Q: The target is a sigma-70 family RNA polymerase sigma factor from Rhizobiaceae: MANADDESDEDLRPLTRRQKDGTLFFRAPEVVEELRRVLQRPVDDLVAKKRTVSSAVLVYVMRHLRPPRETKWFIELWEELRRRVSYMAYKQAEGLSPQRARDVSQAVCDWFREELFSGADKADVFEACFKKVIILRTLDEIRKVRRRDQIEKNDVEFQNDDGSYRDLVDAINLRNIGRSMPRGEAAAQLNRILSQLTPRERDAVLAVHGEGLAESSSNPNEITASSKLGISDRRVRKLLANAEKRASANEEE

The starting design is a 63-residue minibinder: MMTLSEARAVGFDISLKSGFYPEDFEEFKEDVEDLYDESFSDEDFIKRAKKYFAKKREEAENQ

Predicted starting complex, target first:
Amino acid sequence: MANADDESDEDLRPLTRRQKDGTLFFRAPEVVEELRRVLQRPVDDLVAKKRTVSSAVLVYVMRHLRPPRETKWFIELWEELRRRVSYMAYKQAEGLSPQRARDVSQAVCDWFREELFSGADKADVFEACFKKVIILRTLDEIRKVRRRDQIEKNDVEFQNDDGSYRDLVDAINLRNIGRSMPRGEAAAQLNRILSQLTPRERDAVLAVHGEGLAESSSNPNEITASSKLGISDRRVRKLLANAEKRASANEEE
Amino acid sequence: MMTLSEARAVGFDISLKSGFYPEDFEEFKEDVEDLYDESFSDEDFIKRAKKYFAKKREEAENQ
């Protein structure tokens, strides 16, 4: 190992996030010692031993060592860290159905990626108390899934298919003023149009026009297209506009 | 078709493999969701993401 720079031992990037009591988060002494050993060696050594390296050290490397030209080692370390988070979350959620445990695991991983790569001090907690933070977030995600399941169980999701079908036809016809068509032909045209939309466009159209959900609501207890699809009201509006644009183009053909 | 959460994970991996590291993560998330919204299948999304992030890398190198 080439002698790099003894000054680098004091140059570990400091944690700046404060706990509730006003004190800084800090790395455990064994994490600091592991960091000093890891940072003195080539990154290829870290990749070869990635499964034995502590998660806090992997987080530090992912946050602070980002050579722009060579991304393969970065991808391998990210995949190892993601695997750990996914496994921890899934195992903790085993009391749920397999699909719900996967949902929790995906939600925790999505949150972890955002926290890690946002460029803010939010990720400091992963270097200080990685396992505890993942466990607490996983519990939050489990509670969200259980509450969602209770709501869906209480809300029977059967809709008037005939009414949904008519509403979609009427919405399309209003957009194309002067091109009204018979109901039988409108039904065939609607099915053709829906088949030509992307899955996301189709989901938005069916939620708003098929199920009659509002795009959004100030009432947090109201199920909307936004809340059902898990996206912003702006995104719902964009999907509907794109679907209408695509439907209009296809009718010219 | 994969979920939005899965698409965000796949899109991030594709971005990294294309050599593009997003500096604005909120913008990155919007870009991935736009690609996902416009995709007809998982394969279509992957193709669109590869093309998009290769272009983003080229734009970053030219600045």
């Amino acid at each position: 190992m080439a002698n790099a720079d003894d000054e680098s031992d004091e140059d570990l990037r400091p944690l700046t996030r404060r706990q509730k009591d006003g004190t800084l988060f800090f790395r455990a002494p064994e994490v600091v010692e592991e960091l000093r050993r890891v940072l003195q060696r080539p990154v290829d050594d870290l990749v070869a031993k990635k499964r034995t390296v502590s998660s806090a050290v992997l987080v530090y490397v992912m946050r602070h060592l980002r050579p722009p030209r060579e991304t393969k080692w970065f991808i391998e370390l990210w995949e190892e860290l993601r695997r750990r988070v996914s496994y921890m979350a899934y195992k903790q959620a085993e009391g749920l159905s397999p699909q719900r445990a996967r949902d929790v695991s995906q939600a925790v991983c999505d949150w972890f990626r955002e926290e890690l790569f946002s460029g803010a001090d939010k990720a400091d907690v992963f270097e200080a108390c990685f396992k505890k933070v993942i466990i607490l977030r996983t519990l939050d995600e489990i509670r969200k899934v259980r509450r969602r399941d209770q709501i869906e169980k209480n809300d029977v999701e059967f809709q008037n298919d005939d009414g949904s079908y008519r509403d979609l036809v009427d919405a399309i016809n209003l957009r194309n003023i002067g091109r009204s068509m018979p109901r039988g032909e409108a039904a065939a045209q609607l099915n053709r149009i829906l088949s030509q939309l992307t899955p996301r466009e189709r989901d938005a159209v069916l939620a708003v026009h098929g199920e009659g959900l509002a795009e959004s609501s100030s009432n947090p207890n109201e199920i909307t297209a936004s809340s059902k699809l898990g996206i912003s009201d702006r995104r719902v509006r964009k999907l509907l506009a794109n679907a209408e644009k695509r439907a209009s183009a296809n009718e010219e053909e | 078709m994969m979920t939005l959460s899965e698409a965000r994970a796949v899109g991030f991996d594709i971005s990294l493999k294309s050599g593009f590291y997003p500096e604005d993560f909120e913008e990155f998330k919007e870009d991935v969701e736009d690609l996902y919204d416009e995709s007809f299948s998982d394969e279509d999304f992957i193709k669109r993401a590869k093309k998009y992030f290769a272009k983003k890398r080229e734009e970053a190198e030219n600045q």

Where does it sit?

A: It spans a hydrophobic target patch around Phe74, Trp78 and Phe117 and a basic one around Arg200, Arg234 and Arg235. All structures and binding outcomes here are computed predictions, not measurements. Each design modifies the best binder so far, called the reference.

Q: Binder Phe12 rests against target Trp78, Arg113 and Phe117, while Asp37 pairs with target Arg200 and Arg235. Should I prioritize leucine in place of Phe12 with glutamate in place of Asp37?

A: No, predicted binding falls. No reliable bound arrangement emerges, and neither substitution can be blamed alone.

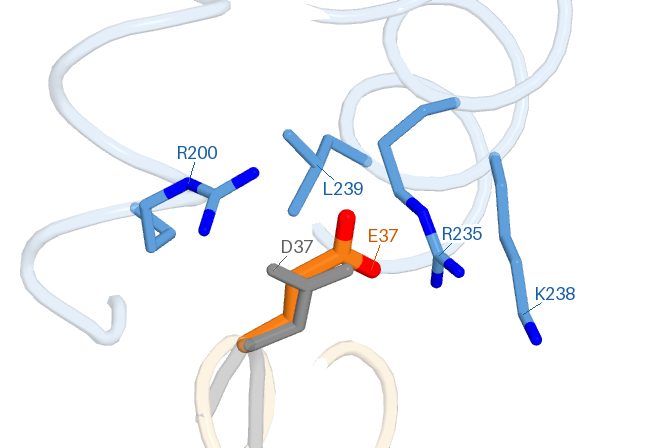
Glutamate in place of Asp37 near target Arg200 and Arg235, with the old side chain gray, the new orange and target residues blue. Each close-up shows one of several predicted models, with close polar atoms joined by dashes; a bond that most other predictions lack is treated as absent in the text.

Q: Binder Glu6 hydrogen-bonds to target Gln106. Is isoleucine in its place an upgrade?

A: No, it's a predicted downgrade, with uncertain placement. Isoleucine's side chain cannot hydrogen-bond, which may explain it.

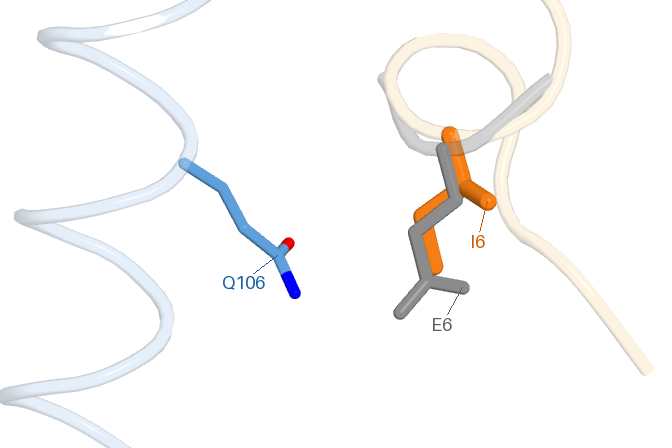
Isoleucine in place of Glu6, with target Gln106.

Q: Binder Leu4 grazes target Ile231, Leu16 lies against target Phe74 and Ile75, and Glu30 pairs with target Arg234 and Arg235. Do alanine, phenylalanine and arginine in their respective places reduce binding?

A: Yes, predicted binding drops, with no dependable complex. Crowding at position 16 or repulsion at 30 could contribute.

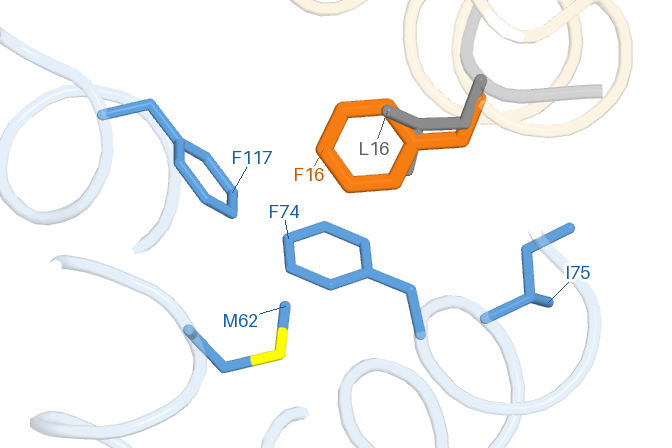
Phenylalanine in place of Leu16, with target Phe74 and Ile75.

Q: With only isoleucine in place of Phe12, beside target Trp78 and Phe117, does the binder hold on differently?

A: Yes, it is expected to lose hold. Its placement is unresolved, but a smaller, branched side chain probably fits those aromatic neighbors less well.

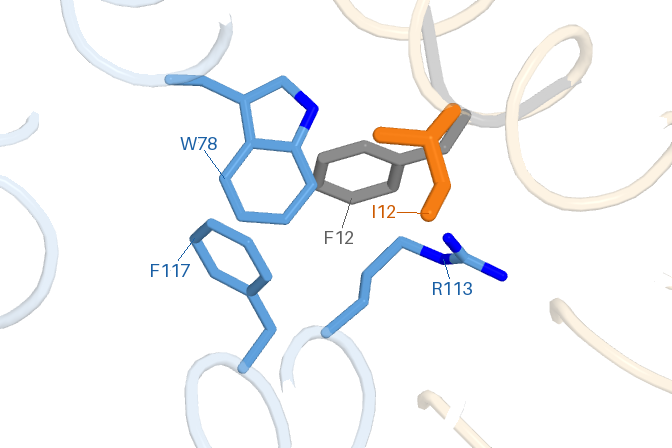
Isoleucine in place of Phe12, with target Trp78, Arg113 and Phe117.

Q: Binder Lys17 contacts target Ile75, Gly19 brushes target Thr71, and Asp34 pairs with target Arg235 and Lys238. Should I prioritize phenylalanine, glutamate and tyrosine in their respective places?

A: No, modeled binding falls, and the binder finds no convincing position. Tyrosine cannot keep Asp34's salt bridges, though any of the three could be responsible.

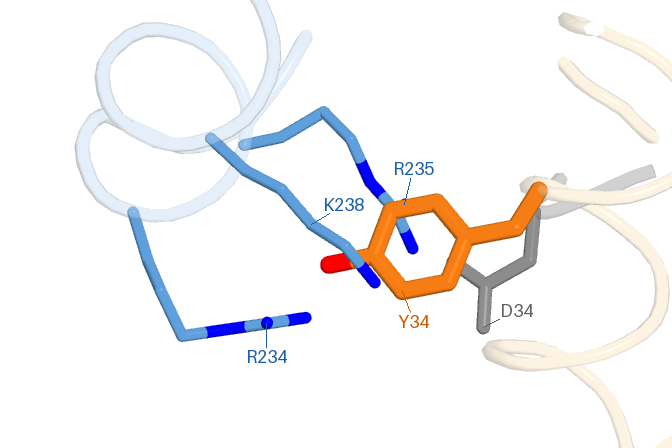
Tyrosine in place of Asp34, with target Arg235 and Lys238.

Q: On binder helix 2, Phe25 lies against target Arg113, Glu114 and Phe117, and Glu26 sits near that same glutamate. Is tyrosine in place of Phe25 with alanine in place of Glu26 an upgrade?

A: Yes, a large predicted upgrade, and this becomes the reference. Tyr25 keeps the packing and adds a hydrogen bond to target Arg113, while Ala26 makes no lasting contact. Both the added bond and relief of charge repulsion plausibly help, but their shares are unknown.

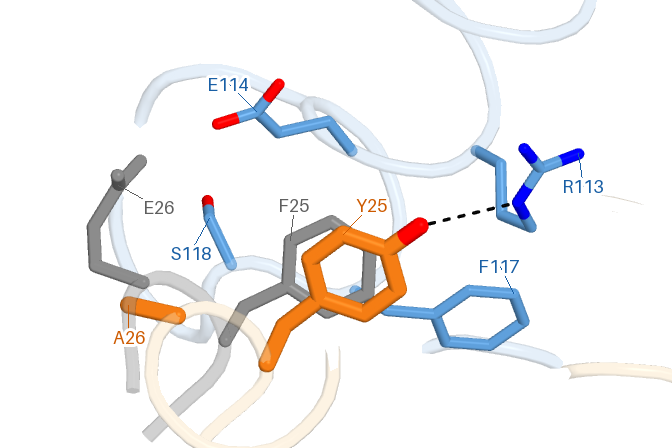
Tyrosine in place of Phe25 and alanine in place of Glu26, with target Arg113, Glu114 and Phe117.

Q: Ser39, in a binder loop, skims target Thr198 and Pro199. Does valine in its place reduce binding?

A: No, predicted binding holds, and the reference stays. Valine's contact is just as marginal, probably too little to matter.

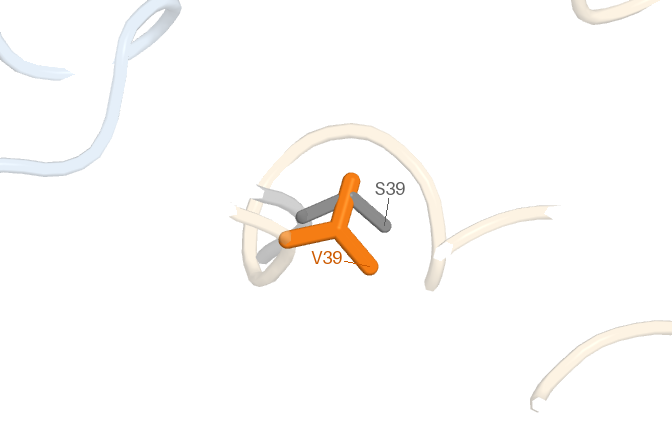
Valine in place of binder Ser39.

Q: Binder Tyr21 touches target Pro67 and Phe74, and Phe12 sits by target Trp78. With methionine in place of Tyr21 and leucine in place of Phe12, does the hold change?

A: Yes, the predicted hold is far weaker. Leu12 keeps the same neighbors, and Met21 meets target Arg66, Thr71 and Phe74, but binder Tyr25 stops packing against target Arg113. Losing Phe12's ring is a suspect, given the isoleucine result, though methionine may contribute.

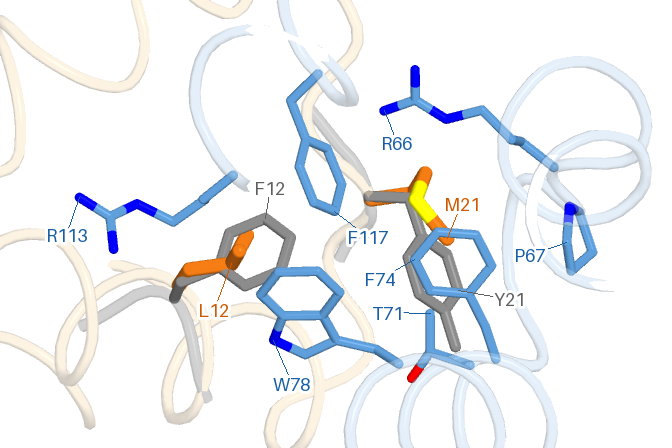
Methionine in place of Tyr21 and leucine in place of Phe12, with target Phe74, Trp78 and Phe117.

Q: Should I prioritize leucine in place of Tyr21, aspartate in place of Glu23 and valine in place of Ser39? Tyr21 meets target Pro67 and Phe74; the others make little or no contact.

A: Yes, predicted binding rises, and all three enter the reference. Leu21 nestles against target Arg66 and Phe74, while Asp23 has no steady partner. Valine alone is neutral, so the gain probably comes from position 21 or 23, perhaps through a better loop fit.

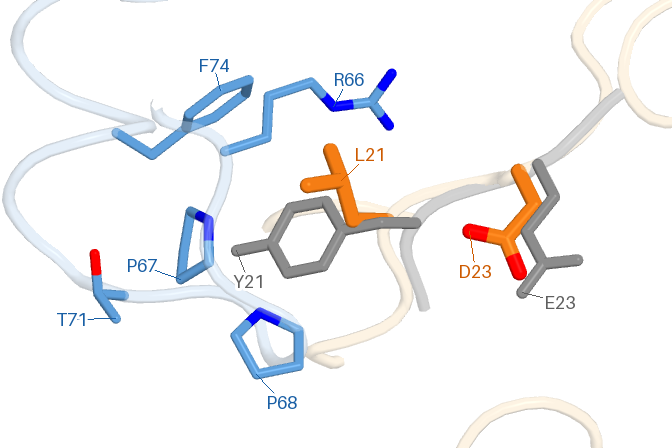
Leucine in place of Tyr21 and aspartate in place of Glu23, with target Arg66 and Phe74.

Q: Binder Pro22 makes a backbone hydrogen bond to target Arg66, Glu38 grazes target Thr198, and Glu61 grazes target Arg69. Are isoleucine, aspartate and isoleucine in their respective places an upgrade?

A: No, they are a computed downgrade. The backbone bond survives, and Asp38 pairs with target Arg246 but approaches target Glu201. That repulsion, or losing proline's rigidity, may be the cost.

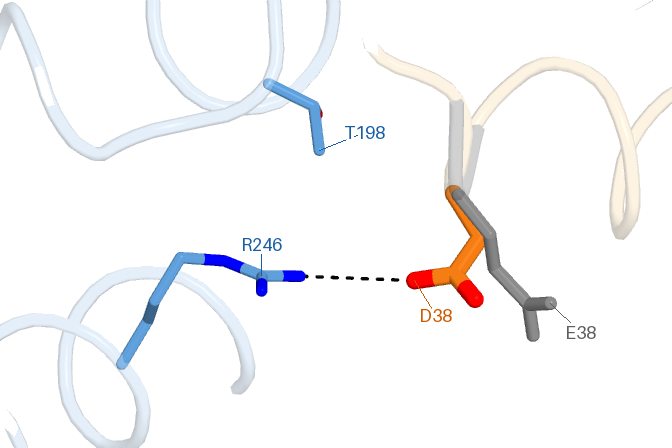
Aspartate in place of Glu38, with target Thr198 and Arg246.

Q: Binder Leu4 brushes target Ile231, and Phe40 rests on target Leu197 and Thr198. Does methionine in place of Leu4 with threonine in place of Phe40 reduce binding?

A: No, modeled binding holds, leaving the reference unchanged. Met4 packs against target Ile231 and Thr40 against target Pro199, perhaps offsetting the lost ring and hydrogen bonds lost elsewhere.

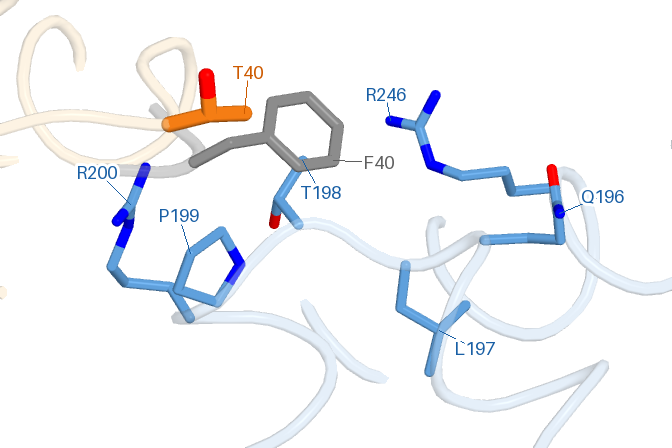
Threonine in place of Phe40, with target Leu197, Thr198 and Pro199.

Q: Binder Phe20 has no steady target contact. With leucine in its place, does the binder hold on differently?

A: Yes, it is predicted to hold better and becomes the reference. Leu20 only grazes target Thr71, but binder Leu21 now packs there, and Pro22 reaches target Phe74 and Phe117. The benefit seems indirect, through the loop settling closer.

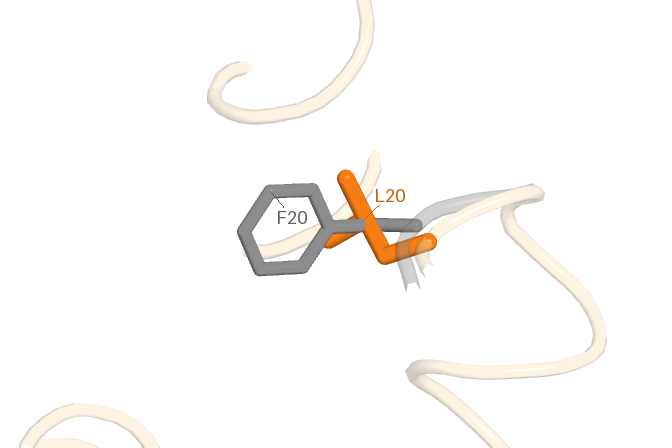
Leucine in place of binder Phe20.

Q: Binder Tyr25 packs against target Arg113 and hydrogen-bonds to it. Should I prioritize methionine in its place?

A: No, predicted binding falls sharply. Methionine touches target Glu114, Phe117 and Ser118 but loses Arg113, and the binder loop's new packing disappears. The hydroxyl-bearing ring appears to support both.

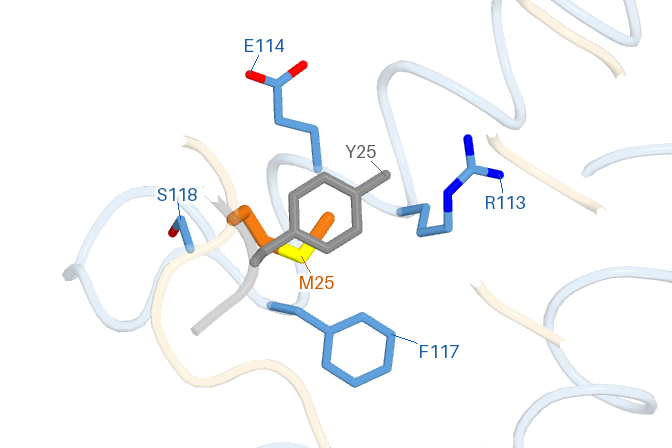
Methionine in place of Tyr25, with target Arg113, Glu114 and Phe117.

Q: Binder Asp37 has a salt bridge to target Arg235, a backbone hydrogen bond to Thr198 and packing against Leu239. Is threonine in its place an upgrade?

A: No, it's a predicted downgrade. Of those contacts only the packing remains, suggesting that aspartate helps anchor helix 2 to the basic patch.

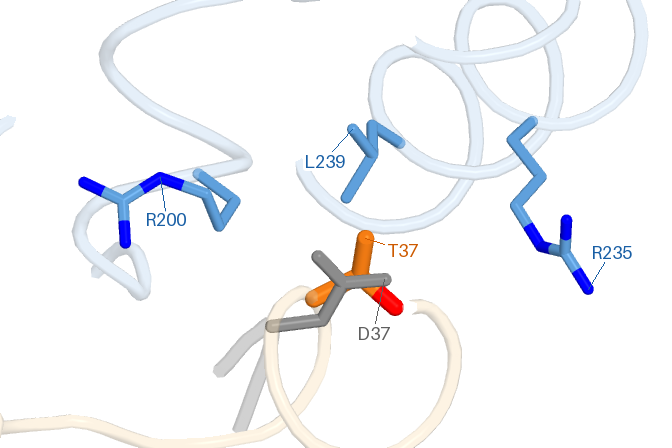
Threonine in place of Asp37, with target Arg235 and Leu239.

Q: Binder Lys17 skims target Ile75, Glu30 pairs with target Arg234 and Arg235, and Val39 brushes target Thr198. Do arginine, lysine and alanine in their respective places reduce binding?

A: No, computed binding is about the same, so the reference stays. Lys30 loses the salt bridges, but Arg17 packs against target Ile75 and pairs with target Glu79, possibly compensating.

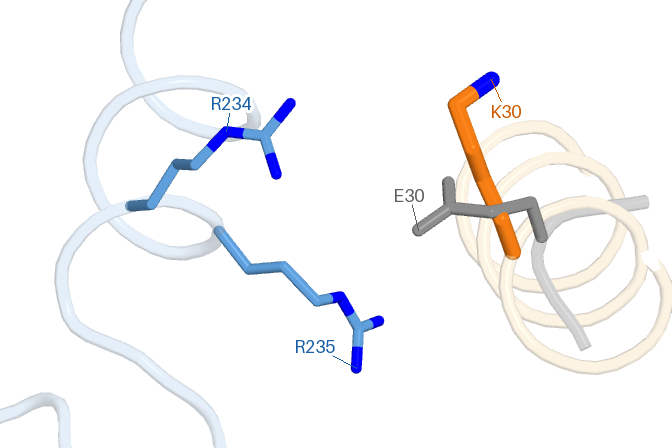
Lysine in place of Glu30, with target Arg234 and Arg235.

Q: Binder Lys29 forms a salt bridge with target Glu114. With tyrosine in its place, does the hold change?

A: Yes, the predicted hold weakens greatly, with no trustworthy placement. Trading a complementary charge for a bulky ring is the likely cause.

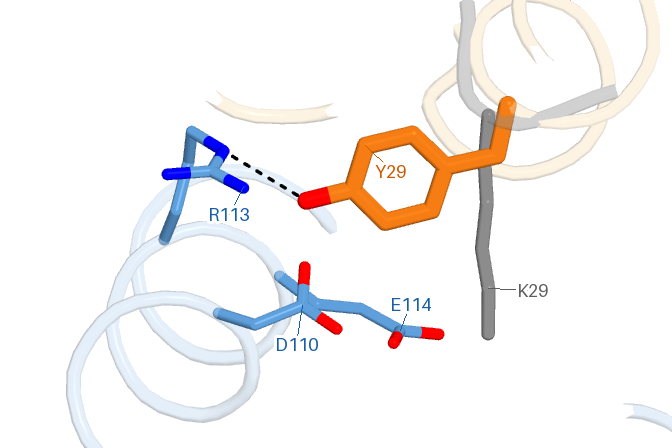
Tyrosine in place of Lys29, with target Asp110, Arg113 and Glu114.

Q: Binder Lys17 only brushes target Ile75. Should I prioritize phenylalanine in its place?

A: No, predicted binding falls steeply, and the bound arrangement is uncertain. Lysine's slight contact doesn't explain so large a loss.

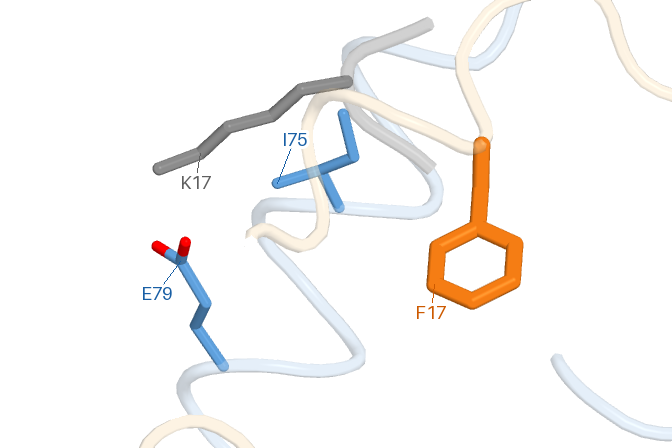
Phenylalanine in place of Lys17, with target Ile75 and Glu79.

Q: Which design is best overall?

A: The current reference: MMTLSEARAVGFDISLKSGLLPDDYAEFKEDVEDLYDEVFSDEDFIKRAKKYFAKKREEAENQ

It carries Leu20, Leu21, Asp23, Tyr25, Ala26 and Val39. Its predicted binding is far better than the start's, with a confidently modeled interface where Asp23 pairs with target Arg66.

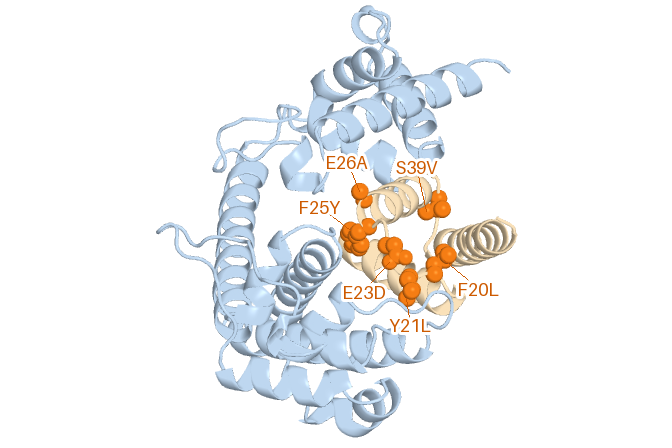
The final complex, with the target pale blue, the binder pale orange and substituted side chains as orange spheres.

Q: What does this target want from a binder?

A: The predictions favor aromatic Phe12 and Tyr25 against target Arg113 and Phe117, and a loop with Leu20, Leu21 and Pro22 by target Thr71 and Phe74. Near target Glu114, they favor positive Lys29 and possibly an uncharged position 26. They also favor polar Glu6 at target Gln106 and acidic Asp37 at target Arg235, while binder position 39 is tolerant. They argue against aliphatic replacements at binder positions 6, 12 and 25, aromatic ones at 17 and 29, and removing the charge at 37.